# A minibinder against a Pirellulales carboxypeptidase regulatory-like domain-containing protein

The surface covered by the binder comprised the face of a β-sheet, the loops at its edge and a proline-rich loop alongside. It belonged to a carboxypeptidase regulatory-like domain-containing protein from Pirellulales, and the binder was a helical miniprotein of 67 residues.

Target sequence: MNQRYSHARARLLTAYLSLLALVGCGGPYDATVSGTVKFNGSPVPRGTISFKPQSAGADAFGQINADGAYLLRTGREEGLNSGSYTVSVAANETPPPNPKGGPPPMGKSLTPDWYRDPATSGLTFTVAPGDNTIDIDLNATPPPGWKPPPARRR

Starting binder sequence: SPNPMTREEFEQYMKEEPSVRAWYERELRKRKARIGKRKALREIGRELAEAYGDVGPRMKAYLEEQA

All structures and outcomes here were computed, not measured, and real binding may differ.

Initially, helix 1 of the binder lay against target Arg46, Gly47, Thr48 and Phe61, while helices 2 and 3 and their adjoining loops met the target's proline-rich stretch from Pro95 to Met106. Each trial introduced one or two mutations into the reference, meaning the best design up to that point, and was compared with it.

## Helix 1 and the flanking helices

Trial 1 combined E9L+E50I. Binder Glu9, in helix 1, had sat near the like charge of target Asp59, whereas Glu50, in helix 3, had no consistent partner. The predicted effect was negative, and the variant could not be placed reliably on the target. Relief of charge repulsion might have been expected to help, so the contacts did not explain the result.

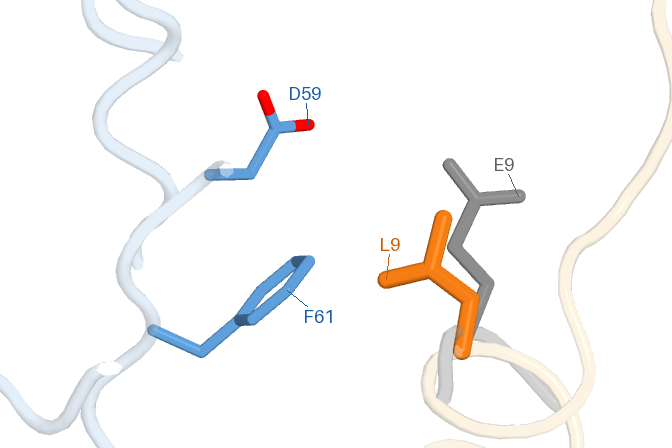
E9L near target Asp59 and Phe61, with the variant overlaid on the earlier pose, the old side chain in gray, the new one in orange and target residues in blue. The close-ups each come from a single predicted structure, whose polar contacts are dashed; the text follows the consensus of the predictions, so the two can differ.

In trial 2, E16Q neutralized a helix 1 residue that lay against target Gly47 and hydrogen-bonded through its backbone to target Arg46. Predicted binding was essentially unchanged, and the mutation was not kept. Gln16 rested on target Gln63 and formed a hydrogen bond with it, apparently an even exchange of polar contacts.

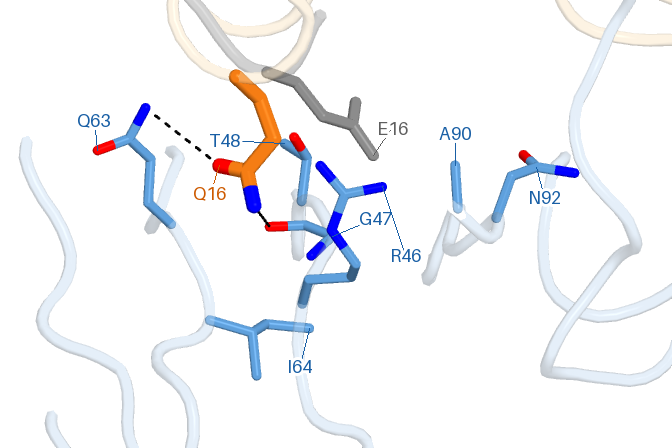
E16Q among target Arg46, Gly47, Thr48 and Gln63.

Trial 3 tested L48Q in helix 3, where the leucine had only grazed target Pro103. The variant came out behind in the prediction, with no well-defined binding mode. Since the direct contact was so small, the leucine may have mattered more for packing the binder's own helices.

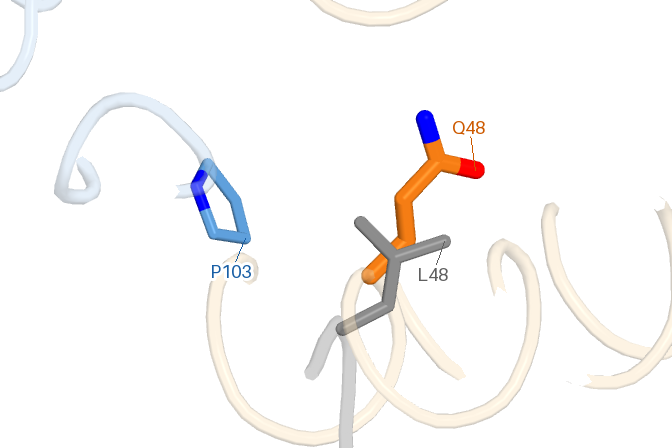
L48Q beside target Pro103.

Trial 4 introduced Q12H+V20Y. Binder Gln12, in helix 1, had rested on target Thr48 and Phe61, and Val20, in helix 2, on target Pro104. The pair was predicted to impair binding, and the binder's position became uncertain. Either new ring could have crowded the interface, but their effects were not separated.

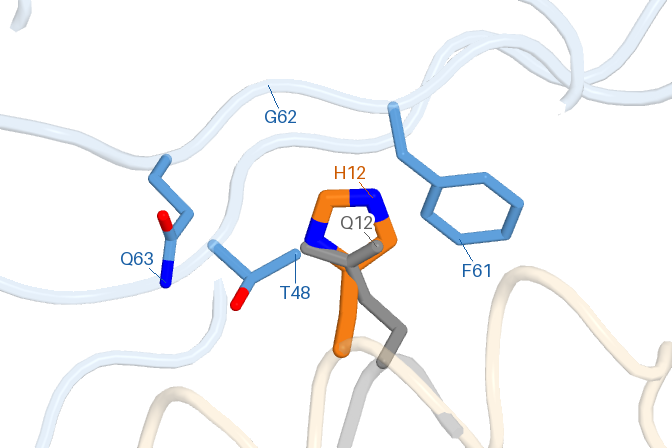
Q12H with target Thr48, Phe61, Gly62 and Gln63.

## The junction of helices 1 and 2

In trial 5, E17N altered the loop between the binder's first two helices, where Glu17 had formed a salt bridge with target Arg46 and touched target Pro95. The predicted effect was strongly positive, and the variant became the reference. Asn17 kept the Pro95 contact and both packed against and hydrogen-bonded to target Thr94. The binder shifted, bringing its Met5, Glu8 and Glu9 onto target Met106, Phe61 and Thr48, respectively, while giving up some contacts at target Gly47, Gly101 and Pro103. A short, neutral amide probably fitted this site better than the longer carboxylate, whose salt bridge may have been worth little in competition with water.

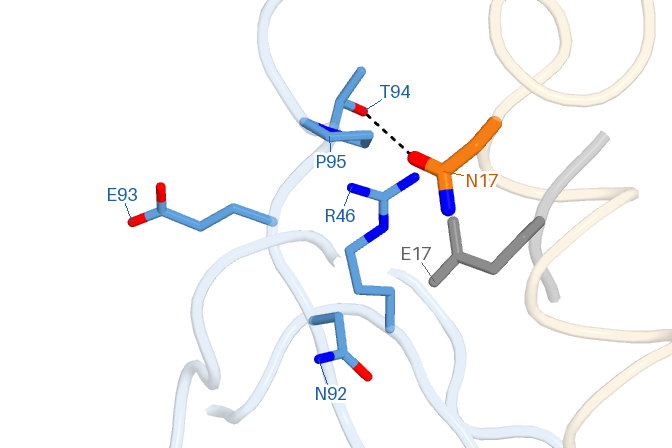
E17N with target Arg46, Thr94 and Pro95.

Trial 6 made the adjacent mutations E16R+N17M. Binder Glu16 had leaned on target Arg46 and hydrogen-bonded to the backbone of Gly47, while binder Asn17 had engaged target Thr94 and Pro95. The variant came out far behind in the prediction. It adopted a different pose, with Met17 on target Met106 and Arg16 on target Ala90, close to the target's Arg116. Repulsion between the arginines and loss of the Thr94 hydrogen bond were both plausible causes.

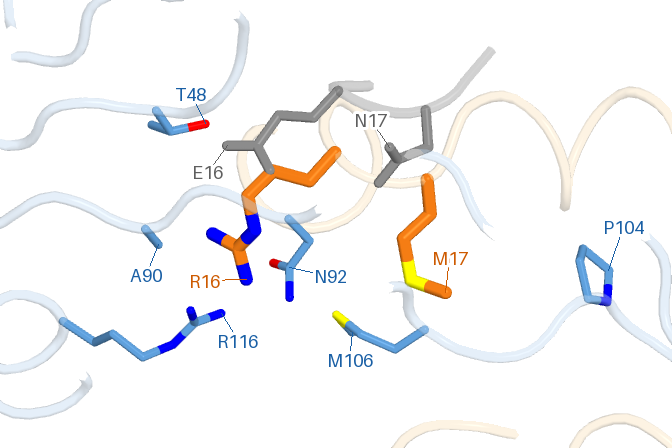
E16R+N17M near target Ala90, Met106 and Arg116, with the old binder overlaid on the new pose.

## Helix 2 and the proline-rich loop

Trial 7, Q12K+V20R, placed positive charges where binder Gln12 had touched target Gln63 and binder Val20 had nestled against target Pro95 and Pro104. It was predicted to impair binding severely, and no dependable complex emerged. Burying a charge against proline rings would be costly, although the lysine could also have contributed.

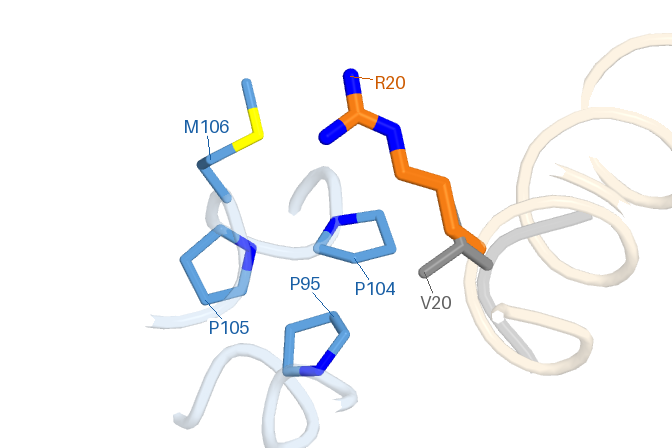
V20R near target Pro95, Pro104 and Met106, with the variant overlaid on the earlier pose.

The mutations in trial 8 were N3F+W23I. Asn3, near the binder's N-terminus, had brushed target Pro149. Trp23, in helix 2, had covered target Gly102, Pro103 and Pro104 and hydrogen-bonded to the Gly102 backbone. The predicted effect was strongly negative, leaving the pose unresolved. Loss of the broad indole ring was a likely cause, though this trial did not isolate it.

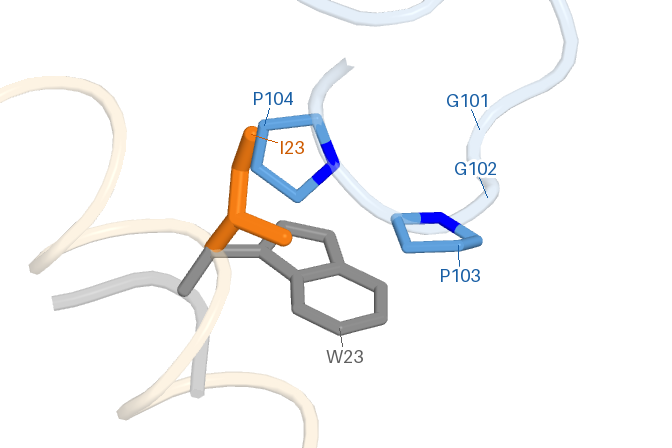
W23I against target Gly101 to Pro104, with the variant overlaid on the earlier pose.

Trial 9 changed the tryptophan alone, with W23Q, at its seat on target Gly102 to Pro104. The variant fell far behind in the prediction and found no clear placement. Glutamine can donate a hydrogen bond, as tryptophan does, so the result suggested that a donor was insufficient without a flat aromatic face to stack on the prolines.

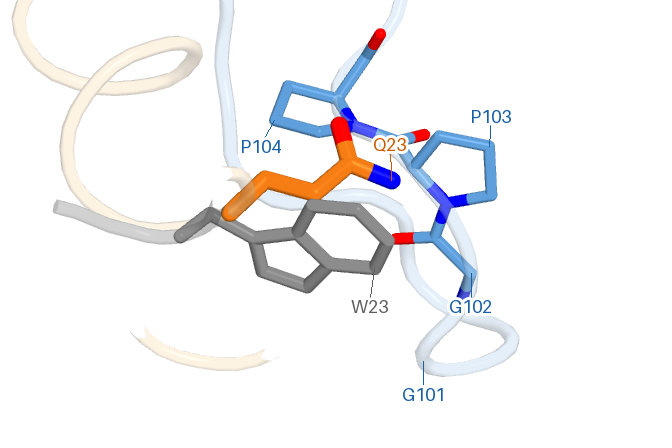
W23Q against target Gly101 to Pro104, with the variant overlaid on the earlier pose.

## The binder's loops and N-terminus

In trial 10, N17H replaced the asparagine that hydrogen-bonded to target Thr94 and lay against Pro95. The mutation was predicted to impair binding greatly, and the binder's orientation was no longer well determined. Histidine is also polar, so size and hydrogen-bond geometry seemed to matter here, consistent with the poorer showing of variants carrying the longer glutamate or methionine.

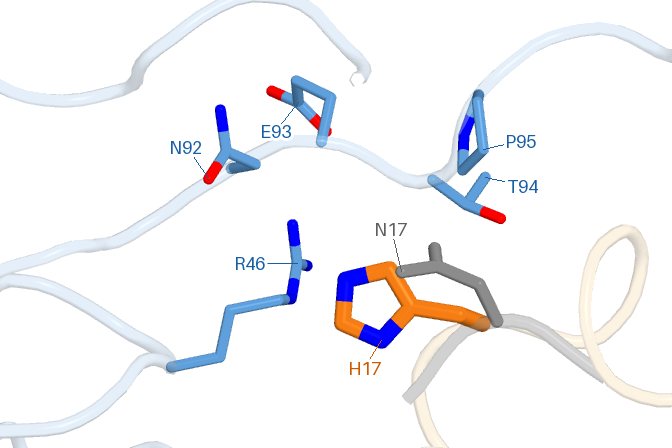
N17H with target Arg46, Thr94 and Pro95.

Trial 11 paired two loop mutations, T6I+Y52F. Binder Thr6 had made glancing contact with target Phe61, and binder Tyr52 had rested on target Met106. The variant came out level in the prediction and was not carried forward. In its altered pose, Ile6 met target Arg73 and Arg76, and Phe52 met target Pro95, Pro104 and Met106. The aromatic ring thus appeared sufficient without its hydroxyl, at least in this combination.

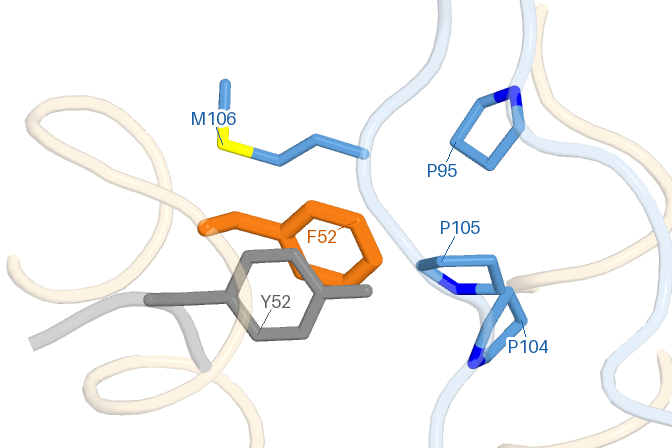
Y52F with target Pro95, Pro104, Pro105 and Met106.

Trial 12, N3Q, added one methylene to a side chain that had only skimmed target Pro149. It was predicted to improve binding and joined E17N in the reference. The binder took up a different pose, in which Gln3 lay across target Ala58, Asp59 and Phe61 and hydrogen-bonded to the Asp59 backbone. The extra reach probably allowed the amide to fasten the N-terminus to the edge of the sheet.

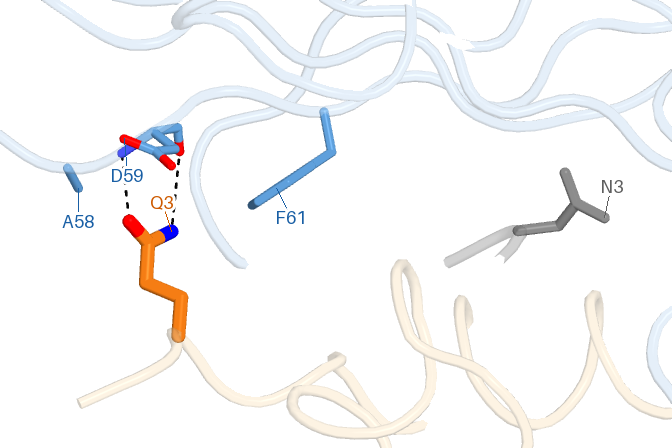
N3Q with target Ala58, Asp59 and Phe61, the old binder being overlaid on the new pose.

## Helices 3 and 4

In trial 13, R58S shortened a helix 4 residue that lay against target Phe61. The predicted effect was large and negative. Ser58 made no lasting contact, and the pose shifted so that binder Gln3 lost its hold on target Asp59 and Phe61. New contacts from binder Gln3, Met5 and Glu8 to target Asp117, Met106 and Phe61, respectively, did not compensate. Arginine's long chain and flat cationic group suit an aromatic partner and may have steadied this whole end of the interface.

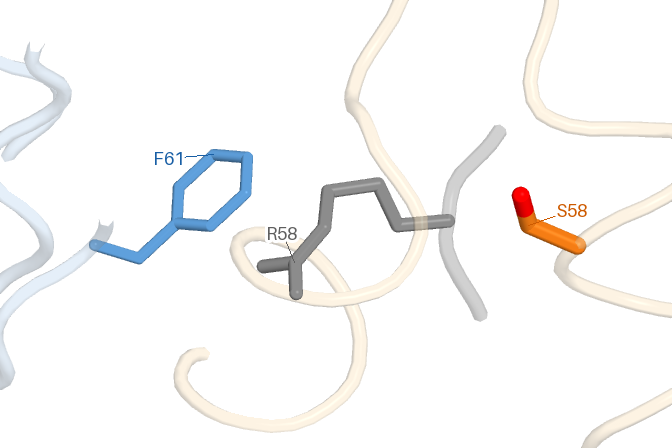
R58S beside target Phe61.

Trial 14 examined V55R, also in helix 4, where valine had scarcely reached target Thr48. The predicted effect was neutral, and the reference kept its valine. Arg55 hydrogen-bonded to target Thr48 and to the backbone of Ala90, but the cost of ordering and desolvating a flexible, charged side chain may have cancelled the gain.

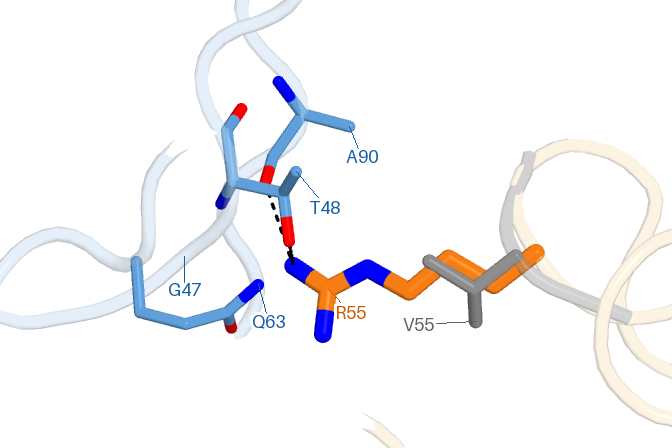
V55R among target Gly47, Thr48, Gln63 and Ala90.

In trial 15, E47Q removed a charge from helix 3 at a point of marginal contact with target Pro103. Predicted binding stayed about the same, so the mutation was set aside. Gln47 touched Pro103 just as lightly, suggesting that the charge mattered little at this peripheral position.

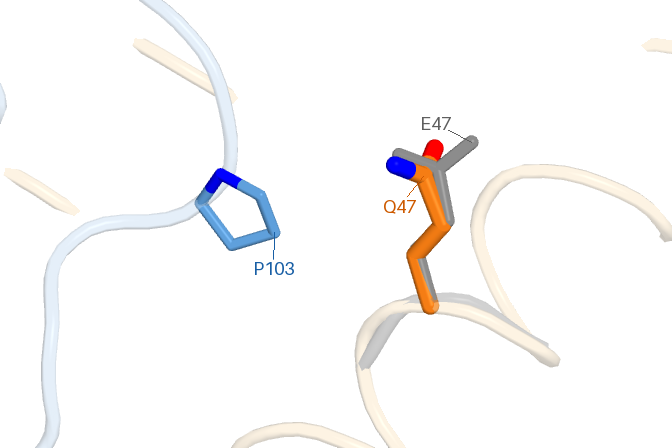
E47Q beside target Pro103.

## The surface around target Pro95 and Pro104

Trial 16 combined V20M+Y52V. Binder Val20 had sat against target Pro95 and Pro104, while binder Tyr52 had covered target Pro104 and Met106 and hydrogen-bonded to the Pro104 backbone. The variant came out far behind in the prediction. The binder was repositioned, with Met20 on target Phe61 and Val52 just reaching target Gln63. Both positions had left the proline-rich loop, probably because together they no longer matched its shape.

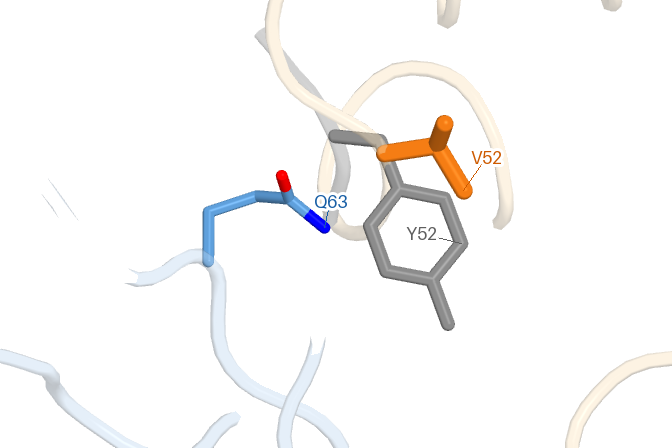
Y52V near target Gln63, with the old binder overlaid on the new pose.

Trial 17 introduced S19L+G53P. Binder Ser19, in helix 2, had hydrogen-bonded to the backbone of target Pro95 and touched Pro97 and Pro104. Gly53, in the binder loop after helix 3, had grazed target Met106. The pair came out ahead in the prediction, and both mutations entered the reference. Leu19 settled on target Pro96 and Pro97, and Pro53 on target Met106. Binder Asn17 also regained its hydrogen bond to target Thr94, and binder Tyr52 reached target Pro95. Added nonpolar contact and a stiffer loop may each have helped, but neither mutation could be credited alone.

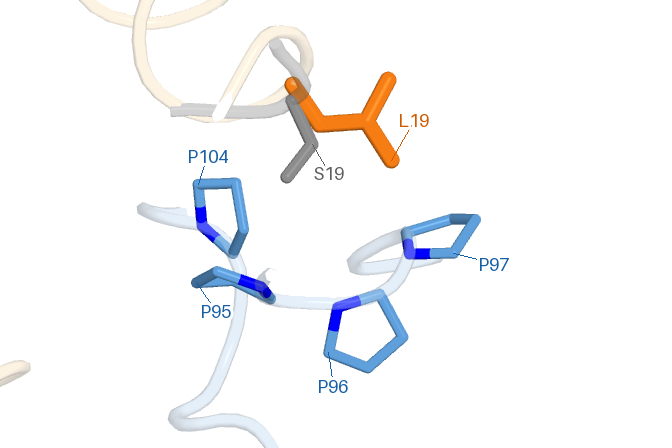
S19L with target Pro95, Pro96, Pro97 and Pro104.

In trial 18, L19A trimmed the leucine lying on target Pro96 and Pro97. The prediction showed no appreciable change, and leucine was retained. Ala19 touched both prolines as well as target Pro104, and the backbone of binder Glu16 gained a hydrogen bond to target Thr94. A large side chain therefore seemed unnecessary at this position.

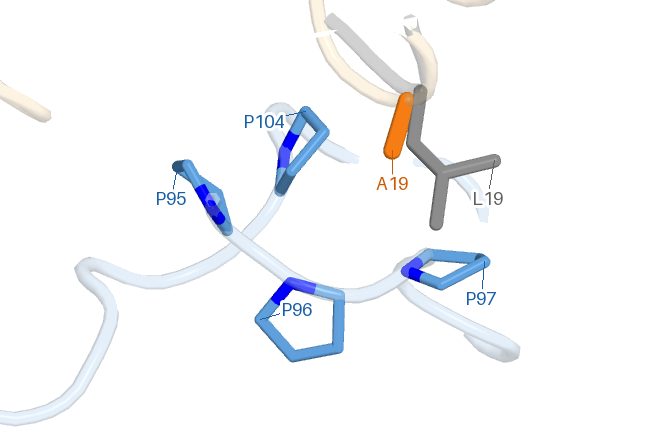
L19A with target Pro95, Pro96, Pro97 and Pro104.

Trial 19, W23M, substituted a flexible nonpolar chain for the indole that spanned target Gly102 to Pro104 and hydrogen-bonded to the Gly102 backbone. It was predicted to impair binding sharply, and the complex could not be modelled with confidence. Taken with the isoleucine and glutamine variants, this implied that neither hydrophobicity nor hydrogen bonding alone could replace a rigid ring offering both.

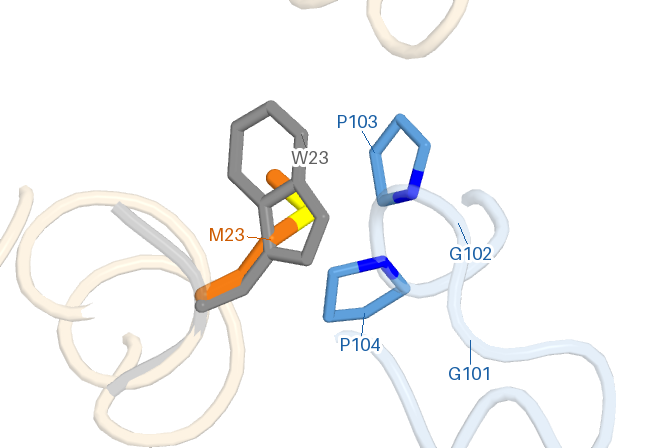
W23M against target Gly101 to Pro104, with the variant overlaid on the earlier pose.

## The interface as a whole

The best design overall was that of trial 17, carrying N3Q+E17N+S19L+G53P. It came out far ahead of the starting design in the prediction, and its interface was modelled with confidence.

Final binder sequence: SPQPMTREEFEQYMKENPLVRAWYERELRKRKARIGKRKALREIGRELAEAYPDVGPRMKAYLEEQA

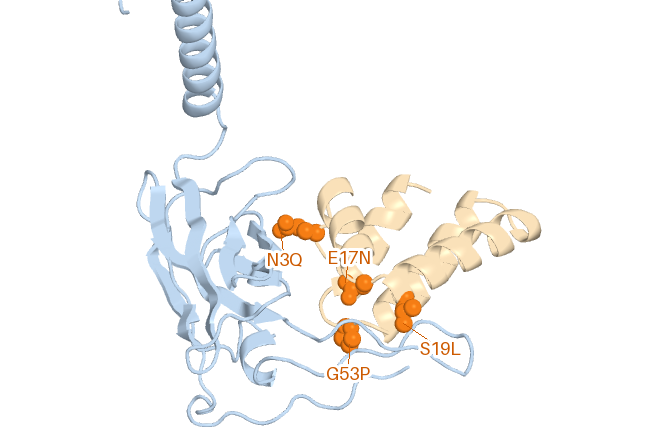
The whole final complex, with the target in pale blue, the binder in pale orange and the side chains that differ from the start as orange spheres.

The predictions favored a binder that met the target's proline-rich loop with aromatic and compact nonpolar side chains. The clearest requirement was tryptophan at binder position 23, lying over target Gly102 to Pro104. Binder Val20 and an aromatic residue at position 52 enclosed target Pro95 and Pro104, while leucine or alanine at 19, together with proline at 53, extended the coverage to target Pro96, Pro97 and Met106.

Beyond this patch, the predictions favored neutral amides of particular lengths: asparagine at binder position 17, which in the final design hydrogen-bonded to target Arg46 and Thr94, and glutamine at 3, which reached the backbone of target Asp59. They also favored keeping binder Arg58 against target Phe61. Binder Asp54 formed a salt bridge with target Arg116, although its contribution was not tested.

The changes to avoid, according to the predictions, were replacing the binder's Trp23, enlarging Asn17, truncating Arg58 and making Leu48 polar. Larger residues at position 20 and loss of the ring at 52 were also disfavored, though only ever tested alongside a second mutation. Neutralizing binder Glu16 or Glu47, or adding hydrogen bonds from position 55, brought no predicted benefit.